User: A threonine sits where this target's hydrophobic patch meets a basic stretch of surface. The protein is an HTH arsR-type domain-containing protein from Pontiella desulfatans, and the binder is a 66-residue minibinder.

Target: MIAQPTRLTLLRALISHPECTVSGLAEAIHVSKGVASTNLRAINARGLITSRQAGKYVFYSAQANPHVDNAPEILEALEAAFSAGMSNGQIIHCATAFTNRRRIEIVRVLRHGVRSLRGLLIETDIPHPALHRHLRKLTRRDVVFQEDSLYSLKTPAHPFAGVLLEIATA

Starting binder: SADFPRSAQRLASAVRGRESFELLRRVERGDRSVSPEERQLAQDFKDFLEDLEEEGELEDYIRAER

Here is the predicted structure of the unmutated complex.
């Protein structure tokens, strides 16, 4: 049995139904209203969905908050990933490449061309143990390719990873 | 300028819930029922928590997700 992240499952359901109540989403994904409500508030707090109140009901929409940095671009990328059939696990794996300031710096350097480890040490100013650790995390996610002693950006297997990479290096 | 690491952390937290903590506990306990897909999710969550720890954000994240 594959574990399905509740928040991604809620977001998928909401994208399929342009505007939904908490109750409707809870029923659609087979969780309690409390579980749905808590997780919808968490997604909303991060700018990927909007809410409105109509009487005693809260409605959510798959619309990004434009005042949250990159939220519109990220939501659009998620919608495309869903349409392309990416699993929740694949989406999370790709996204986790970019959750670190040092890994983004490595990616920015490599966007300008292939580098040796020494070149990365100099240009990123990341200590060697940390640099090695972050390069492994990028390689494991197919963002970076190592051949011999050289590192380069890899063409992403999933367009979603490419979109995040473009935003990261813009 | 765009602060994309912060945006990526926001995305990662927006798509994870309390089930990630329980999955990580199962893996750390040696639970043999954990699938390969669940093991990757747990490793990705561990990497995410390490990223937050490097920036001093881990305690705030745990508190907010409690």
């Amino acid at each position: 049995m594959i574990a399905q992240p509740t928040r991604l499952t809620l977001l998928r359901a909401l994208i399929s139904h342009p505007e939904c109540t908490v109750s409707g989403l809870a029923e659609a994904i087979h969780v309690s209203k409390g579980v749905a409500s808590t997780n919808l508030r968490a997604i909303n707090a991060r700018g990927l969905i909007t809410s409105r109140q109509a009487g005693k009901y809260v409605f959510y929409s798959a619309q990004a908050n434009p005042h949250v940095d990159n939220a519109p671009e990220i939501l659009e990328a998620l919608e495309a990933a869903f349409s392309a059939g990416m699993s929740n696990g694949q989406i999370i794996h790709c996204a986790t490449a970019f959750t670190n300031r040092r890994r983004i710096e490595i990616v920015r350097v490599l966007r300008h061309g292939v580098r040796s480890l020494r070149g990365l040490l100099i240009e990123t100013d990341i200590p060697h143990p940390a640099l090695h650790r972050h390069l492994r995390k990028l390689t494991r996610r197919d963002v970076v390719f190592q051949e011999d002693s050289l590192y380069s950006l890899k063409t992403p297997a999933h367009p979603f990873a490419g979109v995040l990479l473009e935003i990261a290096t813009a | 300028s765009a602060d994309f690491p912060r945006s990526a952390q926001r995305l990662a937290s927006a798509v994870r819930g309390r089930e990630s903590f329980e999955l990580l506990r199962r893996v750390e306990r040696g639970d043999r029922s954990v699938s390969p897909e669940e093991r990757q999710l747990a490793q990705d969550f561990k990497d995410f928590l390490e990223d937050l720890e490097e920036e001093g954000e881990l305690e705030d994240y745990i508190r907010a997700e409690r």

How do they fit together?

Reply: That threonine is the target's T99, and the binder's first and third helices both touch it. The first lays F4 and L11 against the hydrophobic patch, while the third offers acidic side chains to the basic surface. All structures and binding effects here are computed predictions, not laboratory measurements.

User: Call the best design so far the parent. Does S20V hurt its binding?

Reply: Yes, it is predicted to hurt. S20, in the second helix, has no stable contact. Valine reaches the target's P5, but the binder docks differently, so the added contact may come at the expense of the original fit.

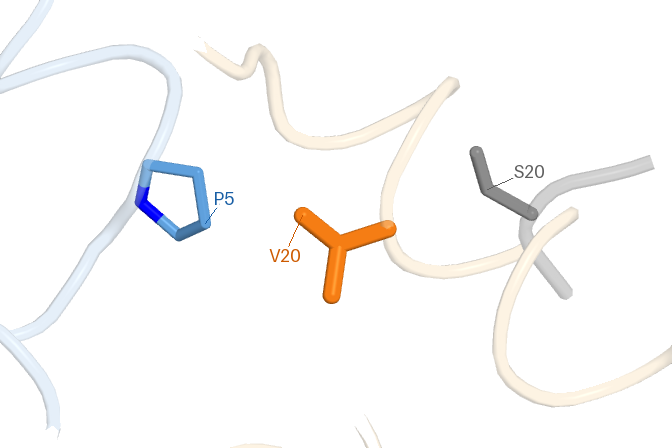
S20V near target P5, with the old binder overlaid on the new pose; old side chains are gray, new ones orange and target residues blue. Only one of the repeated predictions is pictured each time, with dashes for its possible hydrogen bonds; the description keeps to bonds found in a majority of the models.

User: Is binding preserved, improved or reduced following R10A/S35G/D44Q?

Reply: Greatly reduced, in the prediction. Alanine at 10 keeps target R46 but no longer reaches V68. Glutamine at 44 still hydrogen-bonds to target H93 but lacks the charge to pair with R141. Loop position 35 makes no steady contact either way. The lost salt bridge is a plausible cause, though it isn't isolated.

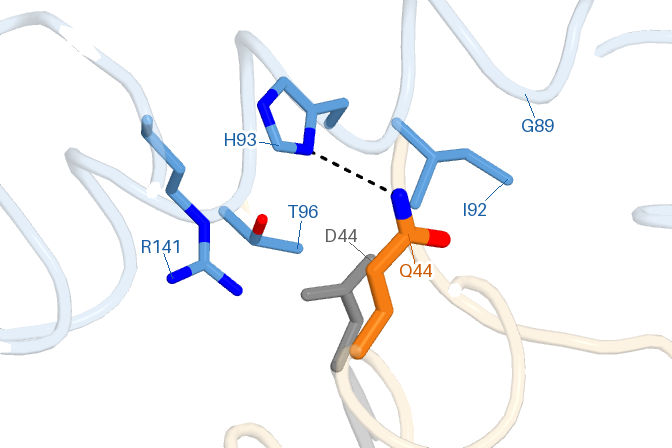
D44Q with target G89, I92, H93, T96 and R141.

User: Is the S35A variant predicted to be the better binder?

Reply: No, it is predicted to be comparable. Neither serine nor alanine engages the target from this loop, so the parent stays.

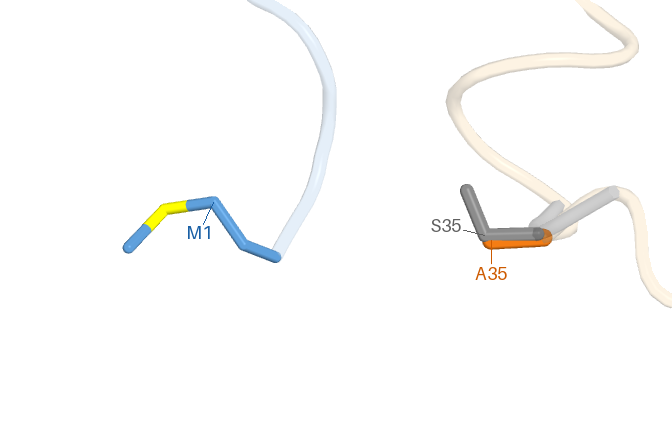
S35A with target M1.

User: Is L11A/D44V/D51Q likely to strengthen binding?

Reply: No, it probably weakens it greatly, and no reliable complex emerges. In the parent, L11 fits against target I74, L78, A95 and L164, while D44 and D51 pair with target R141 and R103. Removing hydrophobic bulk and both charges could undermine both contact helices.

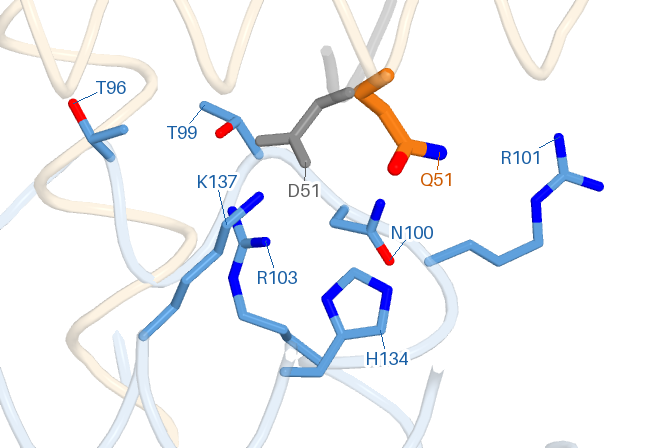
D51Q overlaid on the parent's pose, with target T99, N100, R103 and their neighbors.

User: Imagine a binder differing from the parent only by F4Y/F48Y/E65Q. How would its affinity compare?

Reply: Its predicted affinity is lower. F4 lies against target F98, L164, I167 and A168, whereas tyrosine moves to N100 and R101, perhaps because its hydroxyl suits that greasy patch poorly. Y48 keeps the contact with target T99, but Q65 loses the salt bridges to R7 and R46. Either disruption could be responsible.

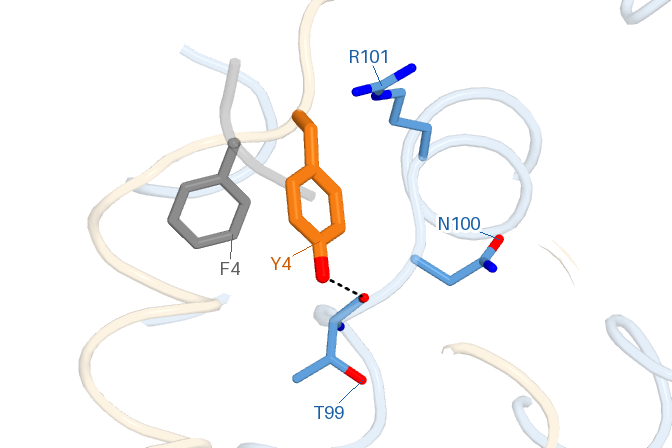
F4Y with target T99, N100 and R101, the old binder overlaid on the new pose.

User: Does E38A/D44F/D51F hurt binding?

Reply: Yes, severely, according to the prediction, which finds no convincing placement. E38 normally touches target A3. The likelier trouble is at 44 and 51, where phenylalanines cannot replace the aspartates' hydrogen bonds and salt bridges.

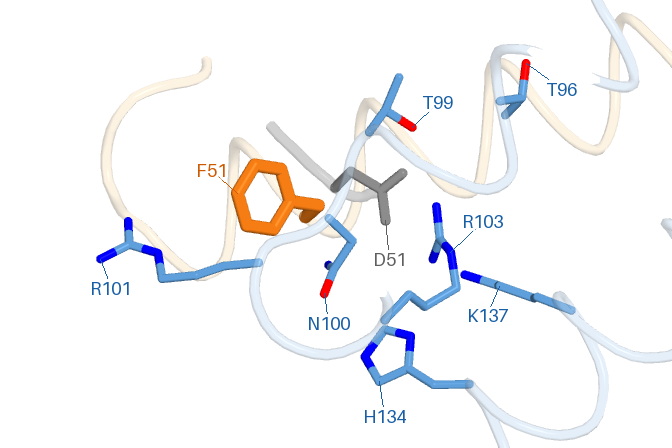
D51F overlaid on the parent's pose, with target T99, N100, R103 and their neighbors.

User: What about A12L: is binding preserved, improved or reduced?

Reply: Predicted binding improves. Alanine in the first helix only grazes target T99, while leucine settles against both A95 and T99, apparently filling spare room. The neighboring L11 loses contact with target A95 and L164, yet the design comes out ahead and becomes the parent.

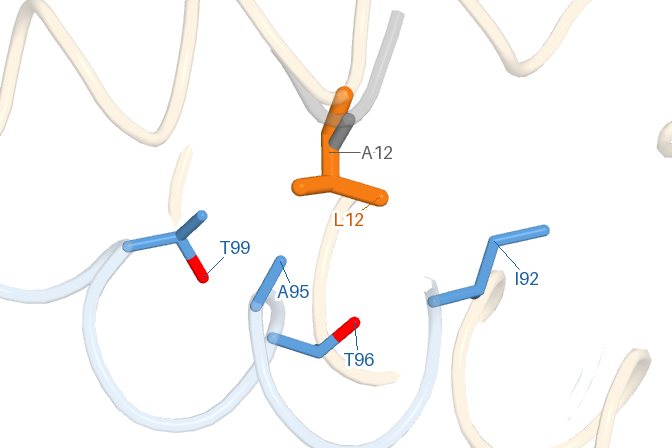
A12L with target I92, A95, T96 and T99.

User: Is R10N/S13Q/E38Y predicted to be the better binder?

Reply: No, the prediction is about level. N10 and Q13 hydrogen-bond to target R46, and Y38 engages I2, A3 and Q4 at the target's N-terminus. However, position 10 lets go of target V68, and E65 loses its salt bridge to R46. Gains and losses may cancel, and the parent stays.

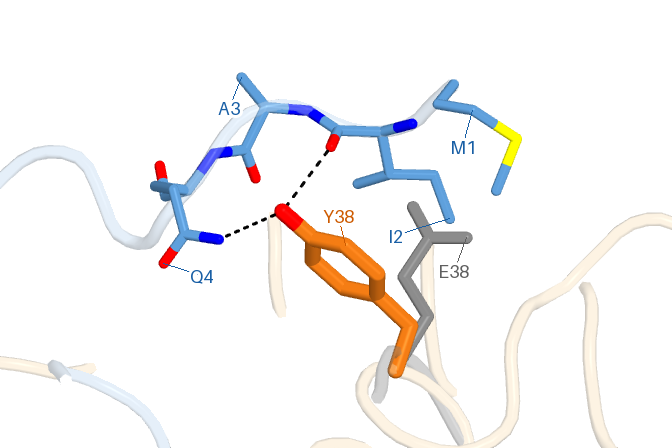
E38Y with target M1, I2, A3 and Q4.

User: Is R16Y/Y61V/E65Q likely to strengthen binding?

Reply: No, it is expected to weaken it greatly. Y16 keeps the arginine's backbone hydrogen bond to target R7 and its contact with I92. In the fourth helix, V61 gives up a marginal touch on target R46, and Q65 again forfeits the salt bridges to R7 and R46. That makes the lost charge a suspect, though Y61V might also disturb the binder's fold.

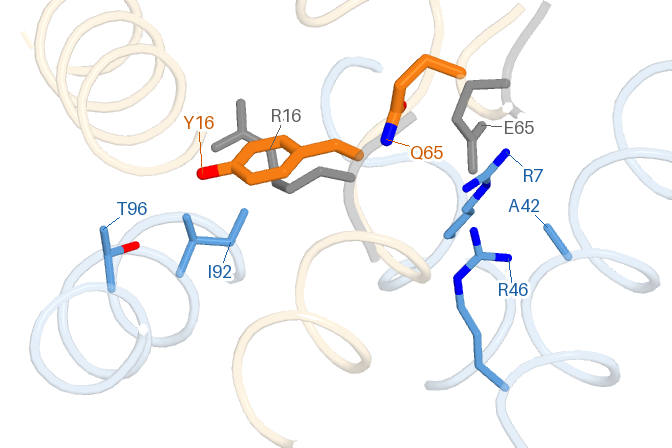
R16Y and E65Q with target R7, A42, R46, I92 and T96.

User: Suppose the only difference from the parent is D51Q. How does affinity compare?

Reply: Modelled affinity is much lower. Aspartate hydrogen-bonds to target T99 and N100 and pairs with R103, while glutamine merely rests against N100. Nearby, the binder's E50 and E54 lose their bonds to target K137 and N100. This mutation stands alone, so a short, charged side chain here appears to anchor the third helix.

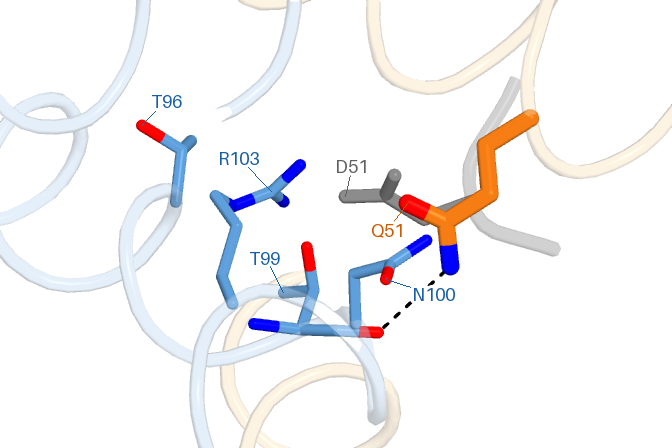
D51Q with target T96, T99, N100 and R103.

User: Does P5Y/L11F/E55H hurt binding?

Reply: No, it is predicted to help, and this becomes the parent. L11 has been touching only target I74, whereas phenylalanine reaches L48, I74, L78, I91, A95 and F160. Y5 keeps the proline's contacts with target N100 and R101 but not I104. H55 trades a salt bridge with target R101 for a hydrogen bond to its backbone and contact with N100. Filling the hydrophobic pocket is an attractive explanation, but the three mutations share the credit.

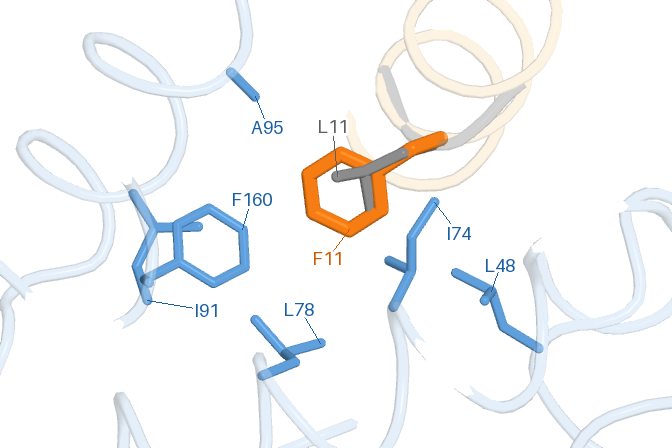
L11F with target L48, I74, L78, I91, A95 and F160.

User: Is binding preserved, improved or reduced following E38K?

Reply: Preserved, by the prediction, so the parent stands. Glutamate touches target A3, and lysine just brushes Q4. Tolerating a charge reversal suggests that this contact contributes little.

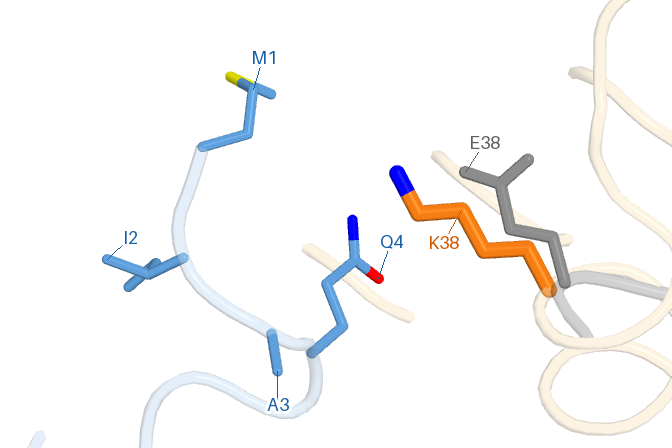
E38K with target M1, I2, A3 and Q4.

User: Is Y5E/E50K/D51G predicted to be the better binder?

Reply: No, it is predicted to be far worse, with no dependable docking. Y5's ring leaves target N100 and R101, lysine replaces the acid that paired with target K137, and glycine removes the D51 side chain. Given D51Q, that last loss might suffice, though charge repulsion at 50 could add to it.

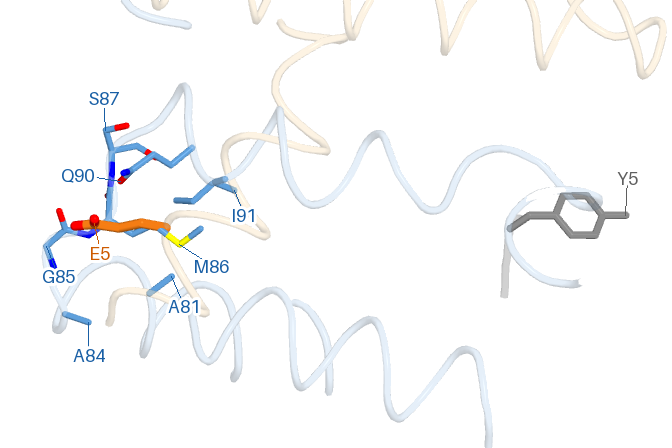
Y5E overlaid on the parent's pose, with target A81, A84, G85, M86, S87, Q90 and I91.

User: Is A8K/Q40H/E65A likely to strengthen binding?

Reply: No, a large drop is predicted. A8 sits against target F98 and T99, while the long, charged lysine contacts L164 instead, and the binder's first residues lose some of their hold. H40 leaves target H93, and A65 cannot pair with R7 or R46. Crowding at 8 and the missing charge at 65 are both plausible causes.

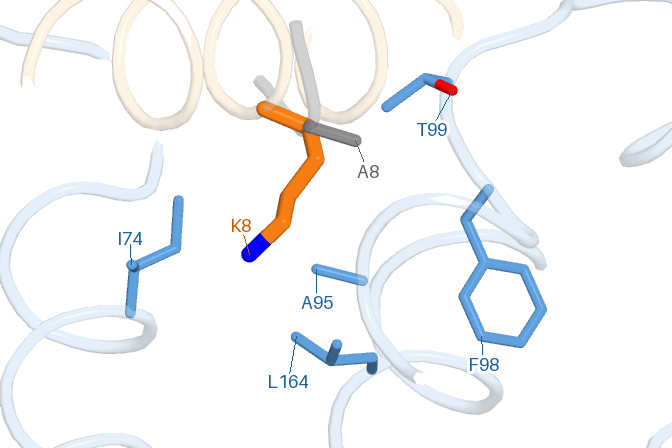
A8K with target I74, A95, F98, T99 and L164.

User: Imagine the parent with just Q40K. How would its affinity compare?

Reply: Predicted affinity is roughly unchanged, and the parent is kept. Lysine also gives up the contact with target H93, so that contact seems dispensable. This points toward positions 8 and 65 in the previous design.

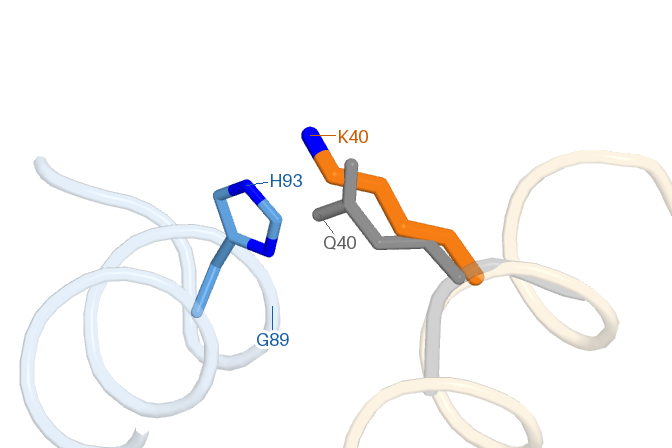
Q40K with target G89 and H93.

User: Does Q9E/L12K/V15A hurt binding?

Reply: Yes, the predicted loss is large, and the binder adopts another pose. E9 lacks the glutamine's hydrogen bond to the target's T99 backbone, and A15 loses target L8. L12 lies against target I92, A95, T96 and T99, but K12 ends up by H30. Burying a charge in leucine's place would be costly, which may drive the move.

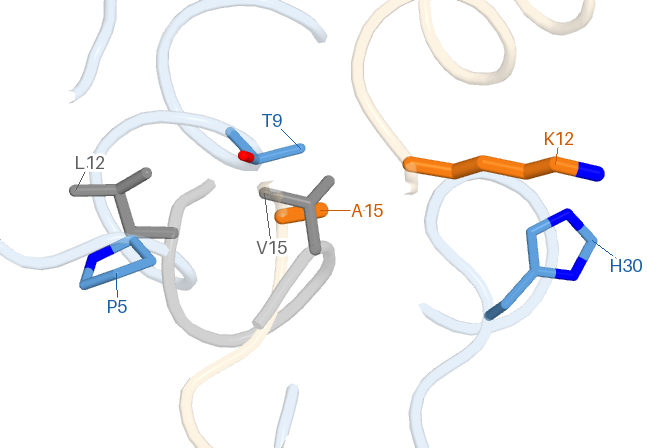
V15A and L12K with target P5, T9 and H30, the old binder overlaid on the new pose.

User: Is binding preserved, improved or reduced following R16L?

Reply: It is predicted to be preserved, so the mutation isn't adopted. Leucine in this loop keeps the contact with target I92 and adds P5. The hydrogen bond to target R7 comes from the binder's backbone, which may explain why arginine is unnecessary.

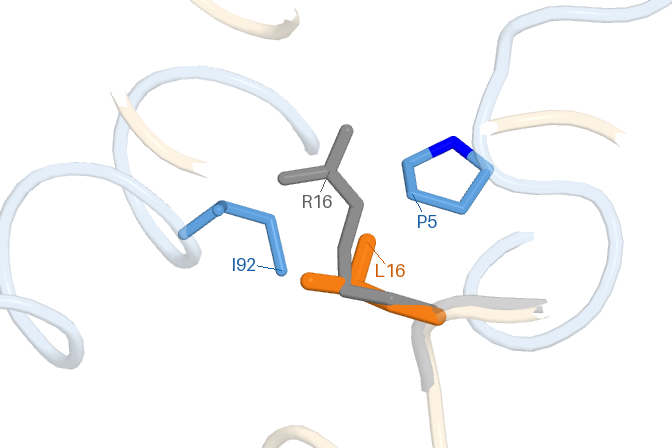
R16L with target P5 and I92.

User: Which design is best overall?

Reply: The one carrying P5Y/L11F/A12L/E55H. It is predicted to bind far better than the starting binder, with a confidently modelled interface.

Final binder: SADFYRSAQRFLSAVRGRESFELLRRVERGDRSVSPEERQLAQDFKDFLEDLEEHGELEDYIRAER

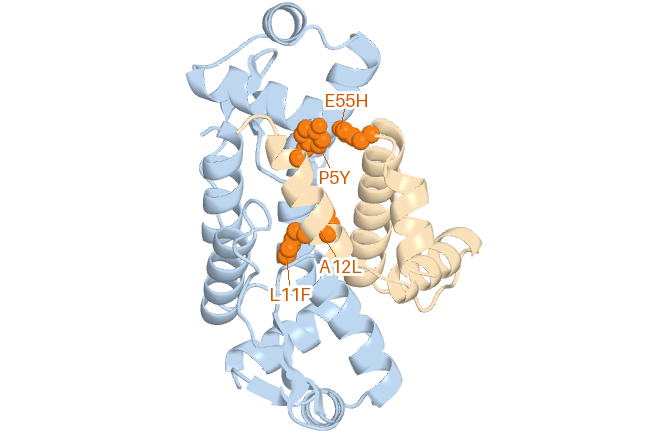
The final complex, with the target pale blue, the binder pale orange and side chains that differ from the start as orange spheres.

User: What does this target want from a binder?

Reply: The predictions favor a first helix that fills the hydrophobic patch: F4 against target F98 and L164, F11 in the pocket by target L78 and F160, and L12 over target A95 and T99. They go with a small residue at 8 and with Q9 bonding to the target's T99 backbone. Only leucine at 12 shows its benefit alone, since F11 arrives together with Y5 and H55.

They also favor acids facing the target's basic residues. The clearest case is D51, beside target T99, N100 and R103. D44 near target R141, E50 near K137 and E65 near R7 and R46 look worth keeping, though that evidence comes from combined mutations. Binder positions 16, 35, 38 and 40 tolerate the single substitutions tried.

The predictions argue against neutralizing those acids, putting lysine at 8 or 12, or adding a hydroxyl at 4. They also disfavor valine at 20, whose extra contact comes with a different pose.